The surface this binder covers is a mostly helical patch, with adjoining loops, on mitochondrial Cx9C motif-containing protein 4 from Agaricomycetes. It mixes leucines and tyrosines with polar side chains. The binder is a 118-residue nanobody, and each chain is numbered sequentially, without an antibody numbering scheme. Every structure and binding outcome here is a computational prediction, not a measurement.

Target: MPSKPACQAEACDLQSCLNKHAYQPEKCDTVLRQLYECCDKFHTETSGSGESSACPQHSVVQRWLRNHPKGGA

Starting nanobody: EVQLVESGGGLVQPGGSLRLSCTASGMSSSLLIMGWYRQAPGNQRELAATISGDGTTNYADSVKGRFTISRDKNTVYLQMNSLKPEDTAVYYCHLLALLRRRGLTNYWGQGTQVTVSS

This is the structural model for those sequences.
Amino acid sequence: MPSKPACQAEACDLQSCLNKHAYQPEKCDTVLRQLYECCDKFHTETSGSGESSACPQHSVVQRWLRNHPKGGA
Amino acid sequence: EVQLVESGGGLVQPGGSLRLSCTASGMSSSLLIMGWYRQAPGNQRELAATISGDGTTNYADSVKGRFTISRDKNTVYLQMNSLKPEDTAVYYCHLLALLRRRGLTNYWGQGTQVTVSS
């Protein structure tokens, strides 16, 4: 029985980054990507039926990753 | 649909106090950061105070010791004491949240005027 939601460590890392960068969340895209990669794996492993407070729904995660490729195009 | 409802602005004499509040409605997940930014005429919008979901607070140097941010669930408060004329500005509630249906999203309130004048 997990005592915390899936991807919580990555969510904590994002929160720390956003605390440093006030209202410039684009400076935290690397950390957000790490969270969304964790969330994508979580949703895939639970076949879309799992929920975590650290993760948006799978379609949102996939759209963001598609629109923000590593290293650009 | 997230909505921010602000209140508490107004006109006050120097040395006075005001308490701003902002309630975020329409959300089903934890907030990451709520806060207050302010913008005086002719200036850029600047941070006044933020509070994160873990209770971490940040303050602009210009307000430290005079302003206190606090949070009760989806409502954030800014207690502003020892107000000075240079605190005159429109104060905007801000929410940065990781939402189930939208992902990482910024929301801004419509702003409330705070005027500190004799």
């Amino acid at each position: 029985m997990p005592s915390k939601p899936a991807c919580q460590a990555e969510a904590c890392d994002l929160q720390s980054c956003l605390n440093k960068h006030a209202y410039q969340p684009e400076k935290c895209d690397t950390v957000l990507r790490q969270l969304y990669e964790c969330c994508d794996k979580f949703h895939t492993e639970t076949s879309g039926s799992g929920e975590s407070s650290a993760c948006p729904q799978h379609s949102v995660v996939q759209r963001w990753l598609r629109n923000h490729p590593k290293g650009g195009a | 649909e997230v909505q921010l409802v602000e209140s508490g602005g107004g006109l006050v004499q120097p040395g006075g106090s005001l308490r701003l509040s902002c309630t975020a409605s329409g959300m089903s997940s934890s907030l990451l950061i709520m806060g207050w930014y302010r913008q005086a005429p002719g200036n850029q919008r600047e941070l006044a105070a933020t509070i994160s979901g873990d209770g971490t607070t940040n303050y602009a140097d210009s307000v430290k010791g005079r302003f206190t941010i606090s949070r009760d669930k989806n409502t954030v408060y800014l207690q502003m004491n020892s107000l000075k004329p240079e605190d005159t500005a429109v104060y905007y509630c801000h929410l940065l949240a990781l939402l189930r249906r939208r992902g990482l999203t910024n929301y801004w309130g419509q702003g409330t005027q705070v005027t500190v004048s004799s």

At the start, the binder's Ile33 (CDR1), Leu96 and Leu104 (both CDR3) gather around target Leu18, and its framework Tyr37 meets target Tyr23. Each variant is compared with the parent, the best design so far. Substitutions are always in the binder, and the partners they contact are in the target.

## Variant 1

Think of Leu32 to Ile, Ser52 to Arg and Leu98 to Ala as a large predicted downgrade to binding. The variant cannot be placed reliably on the target. In the parent, binder Leu32 makes a backbone hydrogen bond to target Gln15, Ser52 in CDR2 rests against that glutamine, and Leu98 in CDR3 covers target Tyr36 and Pro56. Arginine may crowd the first site and alanine underfill the second, but the effects cannot be separated.

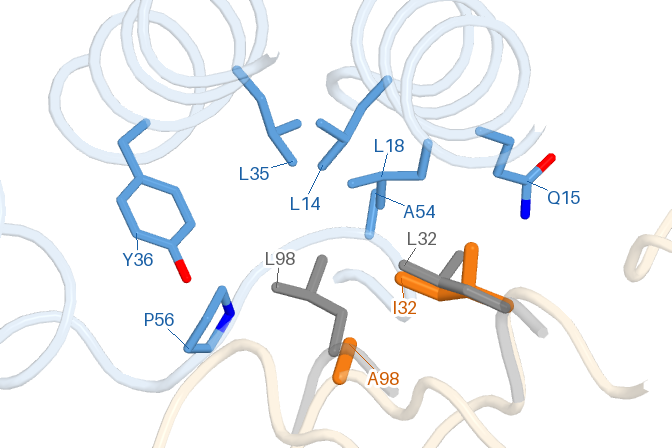
Leu98 to Ala and Leu32 to Ile near target Gln15, Tyr36 and Pro56, with old side chains gray, new ones orange and target residues blue. These views use one predicted model apiece and draw its polar contacts as dashes; only those that persist from model to model count as bonds in the text.

## Variant 2

Asp54 to Ser, Arg100 to Thr and Asn106 to Phe together seem to diminish predicted affinity. Thr100 keeps the backbone hydrogen bond to target Gln57 but loses arginine's packing there and its salt bridge to Glu51. Position 54 still only grazes Gln15. New contacts of Phe106 with target Pro25 and of Ile33 with Asn19 bring no net benefit.

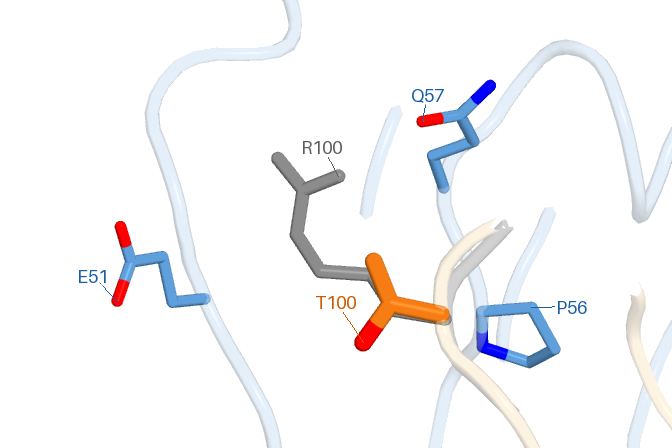
Arg100 to Thr beside target Glu51, Pro56 and Gln57.

## Variant 3

With Leu96 to Val applied, predicted binding is maintained. The shorter side chain largely withdraws from target Leu18, while binder Ile33 picks up Asn19, which may compensate. The parent stays.

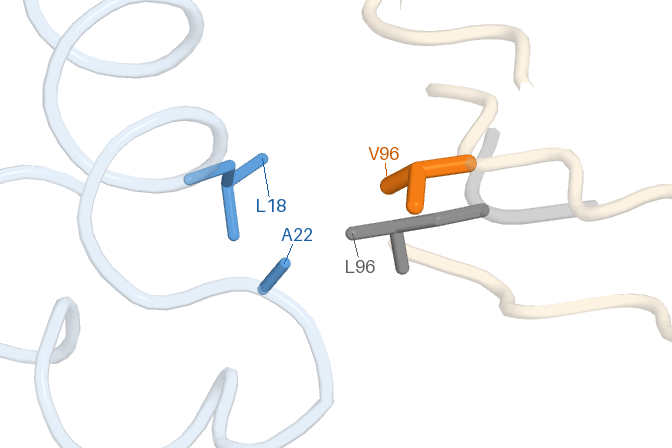
Leu96 to Val beside target Leu18 and Ala22.

## Variant 4

With Arg101 to Pro installed, the nanobody is expected to be an inferior binder. Both residues just brush target Gln57 and Val60, so the contacts do not explain the loss. Proline restricts the backbone and lacks an amide hydrogen, which may disturb CDR3 beside the hydrogen bond made by residue 100.

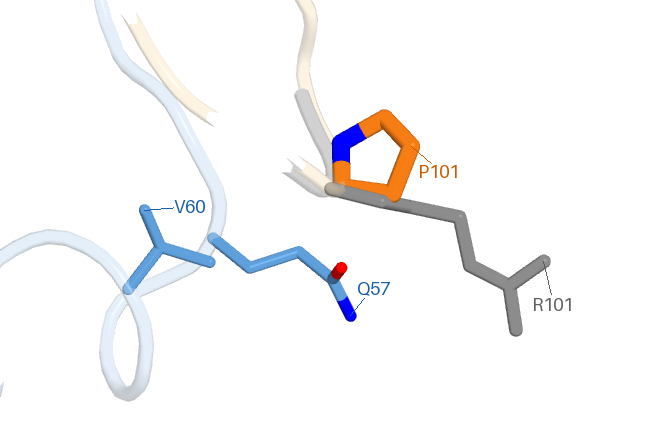
Arg101 to Pro near target Gln57 and Val60.

## Variant 5

Think of Ser52 to Gly as a predicted upgrade to binding. Serine lies against target Gln15, whereas glycine only skims Gln15 and Asn19. The gains are in the neighbors: binder Asp54 now meets Gln15 and hydrogen-bonds to Asn19, and Ile33 reaches Ala22, although Leu104 loses Leu18. Removing the side chain probably lets CDR2 settle closer to the helix. This becomes the parent.

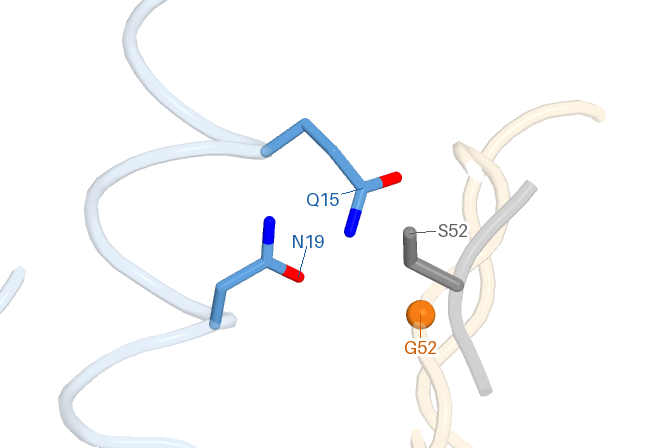
Ser52 to Gly beside target Gln15 and Asn19.

## Variant 6

Asn106 to Ser seems to enhance modelled affinity. This CDR3 asparagine makes only glancing contact with target Pro25, and serine has no persistent partner. No new interaction accounts for the gain, though a smaller residue may ease the fit at the rim. Ser106 is carried forward.

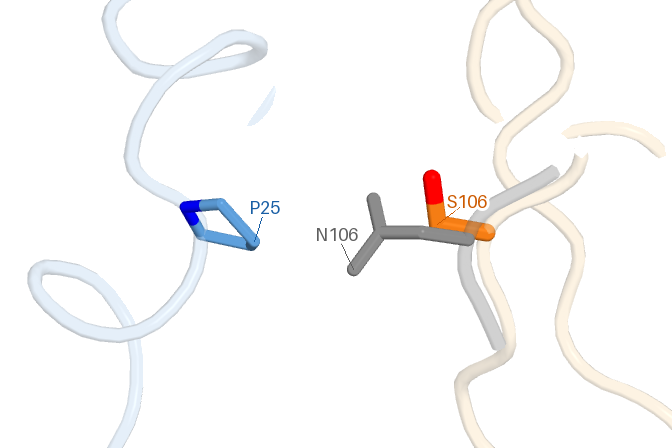
Asn106 to Ser near target Pro25.

## Variant 7

With Leu32 to Asn, Ile33 to Val and Arg101 to Phe applied, predicted binding is enhanced. Asn32 gives up leucine's contact with target Leu18 but keeps the hydrogen bond to Gln15, which uses the binder's backbone. Val33 covers Leu18 and Ala22 as isoleucine did, and Phe101 lies against Gln57, which arginine hardly reached. Binder Leu31 also gains Gln15, and His94 gains Ala22. No single substitution can take the credit, and all three enter the parent.

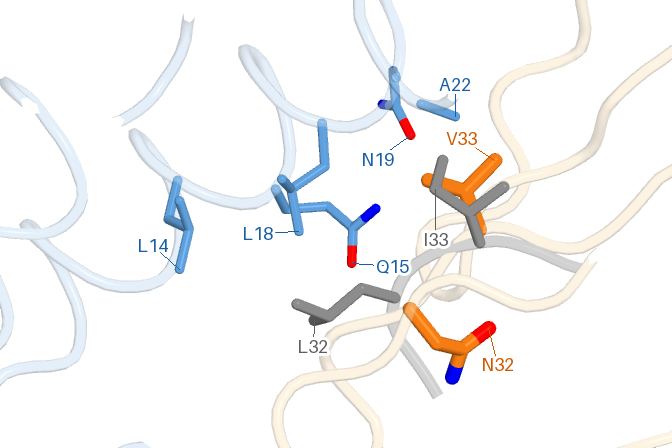
Ile33 to Val and Leu32 to Asn beside target Gln15, Leu18 and Ala22.

## Variant 8

With Arg102 to Tyr installed, the nanobody should be an equivalent binder in the model. Either side chain sits at the fringe of target Val60, so this CDR3 position appears to contribute little. The parent keeps arginine.

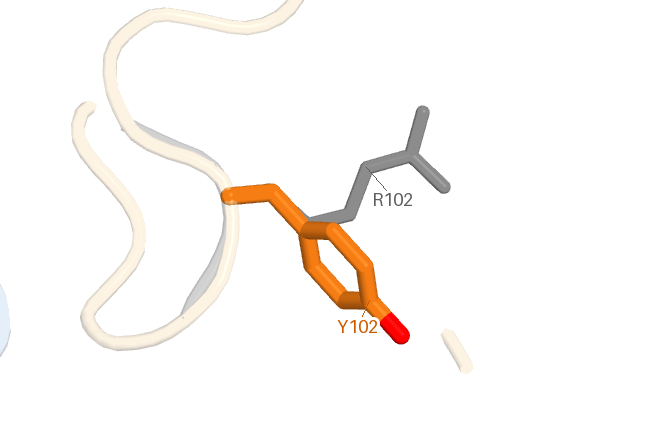
Arg102 to Tyr, with no target residue close enough to be drawn.

## Variant 9

Think of Thr56 to Ser as neutral for predicted binding. Removing the methyl group loosens this CDR2 residue's contact with target Asn19, which apparently carries little weight. Thr56 stays.

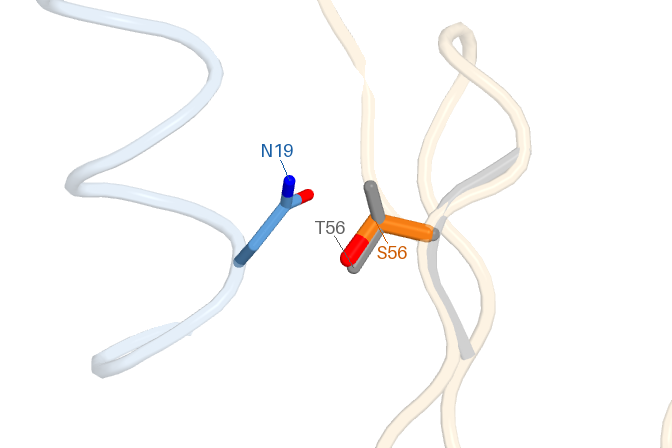
Thr56 to Ser beside target Asn19.

## Variant 10

Val33 to Leu, Asn58 to Asp and Arg100 to Leu seem to lower computed affinity. Leu33 holds target Ala22 but loses Leu18. Asp58 drops the hydrogen bond to the backbone of Asn19, perhaps because a carboxylate cannot donate one as an amide can. Leu100 trades the Glu51 salt bridge for packing against Pro56 and Gln57, keeping its backbone bond. Binder His94 and Leu96 also leave Ala22, and Leu31 shifts from Gln15 to Leu14, so the disturbance is spread widely.

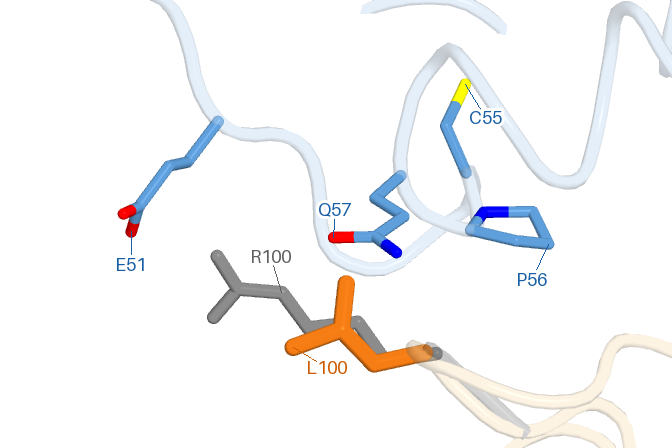
Arg100 to Leu beside target Glu51, Pro56 and Gln57.

## Variant 11

With Gly52 to Thr, Asp54 to His and Leu104 to Val applied, predicted binding is sharply reduced. No dependable binding geometry emerges. Threonine restores bulk where removing it helped, histidine replaces the aspartate bonded to target Asn19, and valine shortens a side chain that in this parent spans target Leu18 and Leu32. Any of these could contribute.

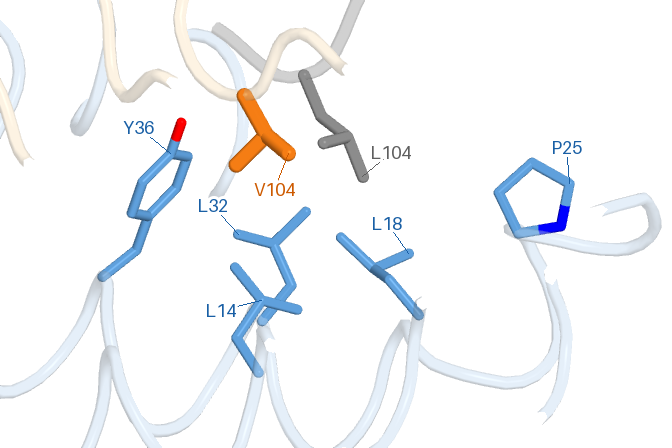
Leu104 to Val amid target Leu14, Leu18, Leu32 and Tyr36.

## Variant 12

With His94 to Leu installed, the nanobody is predicted to bind about equally well. Both residues, at the base of CDR3, rest on target Ala22, so that contact seems not to need histidine's polar ring. Framework Arg45 gains target Tyr23 without a clear benefit, and His94 stays.

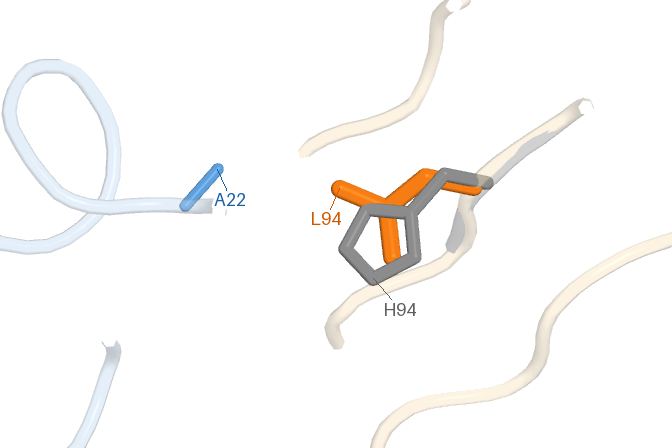
His94 to Leu beside target Ala22.

## Variant 13

Think of Arg100 to Met as a neutral substitution for modelled binding. The salt bridge to target Glu51 disappears, but methionine lies along Pro56 and Gln57 and preserves the backbone hydrogen bond to Gln57. Packing can apparently stand in for the charge pair, so the lost salt bridge alone is unlikely to explain variants 2 and 10. The parent is unchanged.

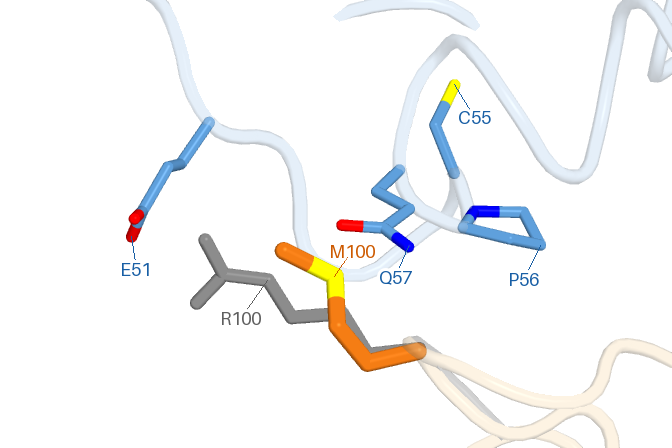
Arg100 to Met beside target Glu51, Pro56 and Gln57.

## Variant 14

Arg100 to Gly, Phe101 to Ser and Gly103 to Ala seem to diminish predicted affinity greatly. Gly100 holds neither target Glu51 nor the Gln57 backbone, and Ser101 leaves Gln57, only grazing Val60. Ala103 loses glycine's light contacts with Tyr36, Pro56 and Val60, while binder Leu104 releases target Leu32. Moving glycine within the loop while stripping large side chains probably reshapes this whole stretch of CDR3.

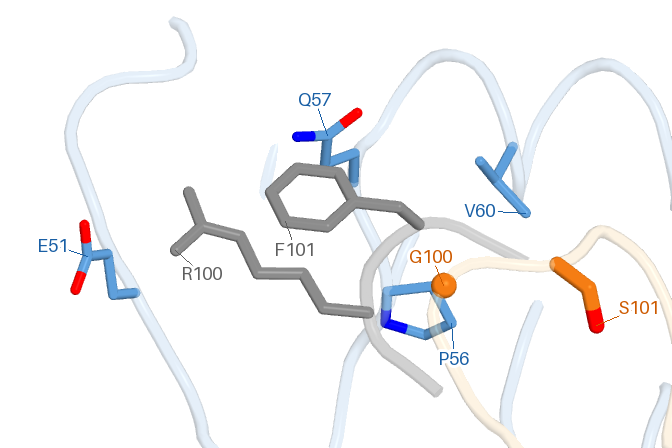
Arg100 to Gly and Phe101 to Ser near target Glu51, Gln57 and Val60.

## Variant 15

With Leu104 to Tyr applied, binding is expected to be much reduced. Tyrosine still touches target Leu18 and Leu32, so the contacts alone do not explain it. A rigid ring with a polar hydroxyl probably fits poorly in a hydrophobic space that suits leucine.

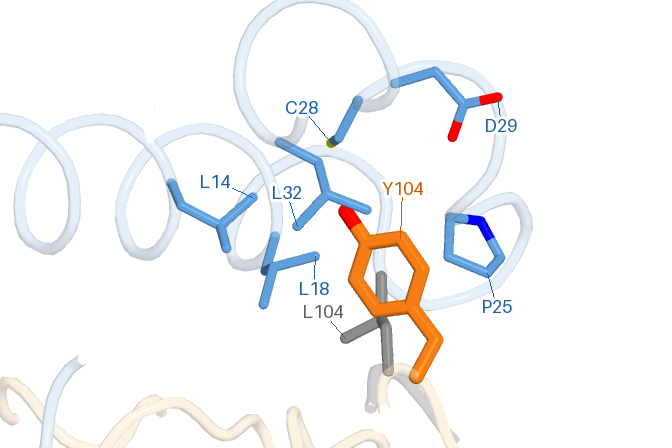
Leu104 to Tyr amid target Leu14, Leu18, Pro25 and Leu32.

## Variant 16

With Phe101 to Lys installed, the nanobody is predicted to be an equivalent binder. Lysine only brushes target Gln57 and Val60, giving up the ring's closer contact with Gln57. This suggests that phenylalanine is not the main source of the gain in variant 7, and fits a backbone explanation for the proline result. Phe101 stays.

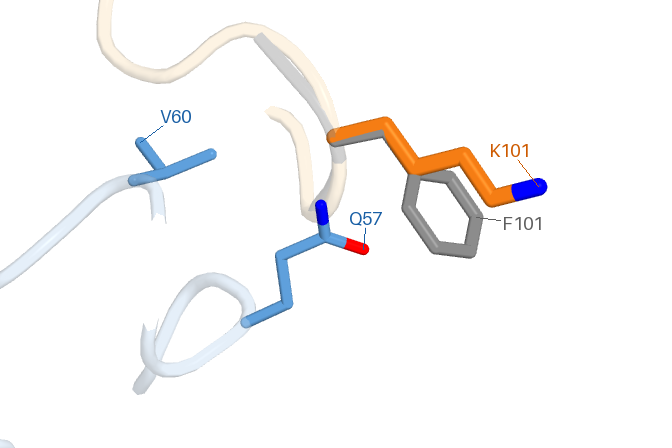
Phe101 to Lys near target Gln57 and Val60.

## Variant 17

Think of Asp54 to Ile, Leu98 to Asn and Arg100 to Ser as a severe predicted downgrade. The model finds no convincing placement on the target. Isoleucine cannot reproduce aspartate's hydrogen bond to target Asn19, asparagine brings a polar group to Tyr36 and Pro56, and serine cannot form the Glu51 salt bridge. As in variant 1, Leu98 is lost along with other residues, so its importance remains an inference.

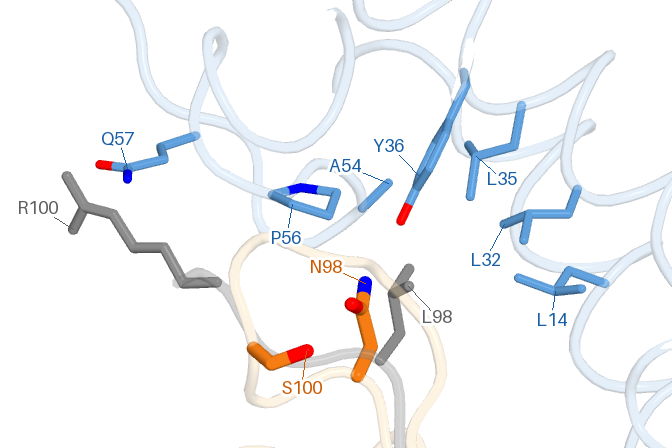
Leu98 to Asn and Arg100 to Ser near target Tyr36, Pro56 and Gln57, with the variant laid onto the parent's pose.

## Variant 18

Arg100 to His seems to leave predicted affinity intact. Like methionine, histidine gives up target Glu51, lies against Gln57 and keeps the backbone hydrogen bond. The parent retains arginine.

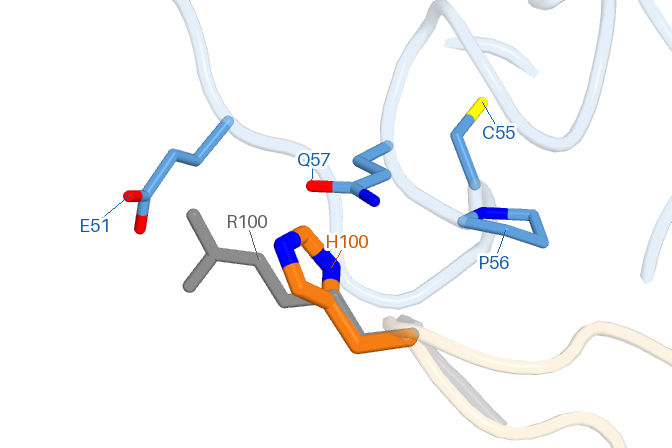
Arg100 to His beside target Glu51, Pro56 and Gln57.

## Variant 19

With Val33 to His, Asp54 to Gln and Leu96 to Tyr applied, computed binding is greatly reduced. His33 hydrogen-bonds to the side chain and backbone of target Asn19 but abandons Leu18 and Ala22. Gln54 loses Asn19 and scarcely reaches Gln15, while Tyr96 keeps Leu18 but not Ala22 or Pro25. Binder Asn32, Thr56 and His94 also lose their holds on Gln15, Asn19 and Ala22, respectively. The larger residues probably displace the binder, at a cost the new hydrogen bonds cannot repay.

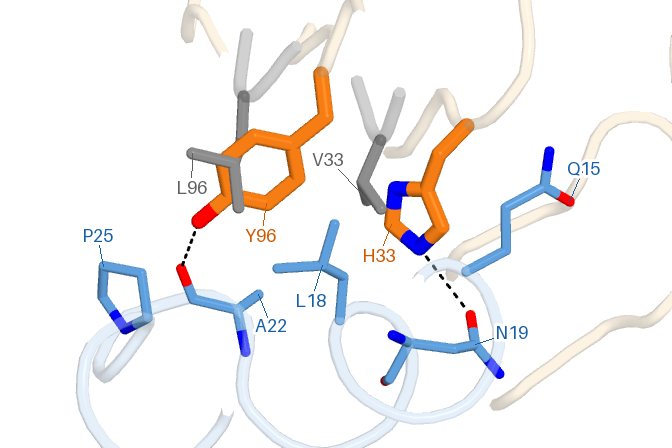
Val33 to His and Leu96 to Tyr beside target Leu18, Asn19, Ala22 and Pro25.

## What the target wants

The best design is variant 7, which carries Leu32 to Asn, Ile33 to Val, Ser52 to Gly, Arg101 to Phe and Asn106 to Ser. It is predicted to bind far better than the start, with a confidently modelled interface.

Final nanobody: EVQLVESGGGLVQPGGSLRLSCTASGMSSSLNVMGWYRQAPGNQRELAATIGGDGTTNYADSVKGRFTISRDKNTVYLQMNSLKPEDTAVYYCHLLALLRFRGLTSYWGQGTQVTVSS

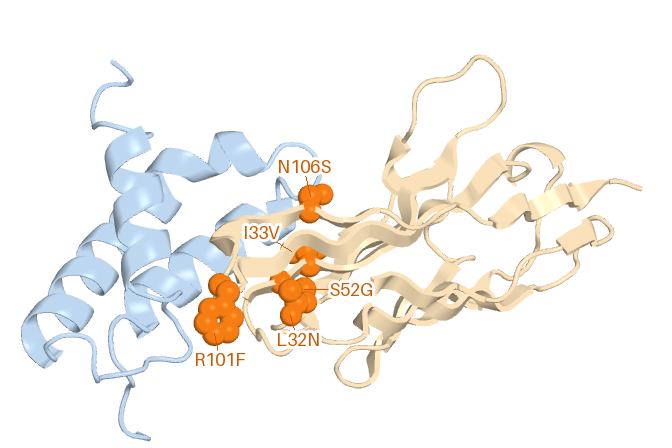
The whole final complex, with the target pale blue, the binder pale orange and side chains that differ from the start as orange spheres.

The predictions favor modest aliphatic side chains over the target's hydrophobic patch: binder Val33 and Leu96 at Leu18 and Ala22, Leu104 at target Leu18 and Leu32, and Leu98 at Tyr36 and Pro56. Position 96 tolerates valine, and the case for Leu98 rests on combined substitutions. Framework Tyr37 and Trp108, neither of them varied, meet target Tyr23.

Along target Gln15 and Asn19, they favor glycine at binder position 52, with Asn32, Asp54 and Asn58 supplying hydrogen bonds, though none of those three is tested alone. At position 100, arginine, methionine and histidine all serve, each preserving the backbone bond to target Gln57, and the Glu51 salt bridge is optional. Serine is preferred to asparagine at 106, while 56, 94, 101 and 102 allow some latitude.

The clearest things to avoid are tyrosine at 104 and proline at 101. Combined substitutions also argue, less directly, against bulk at 52, large rings at 33 and 96, and small residues at 98 and 100.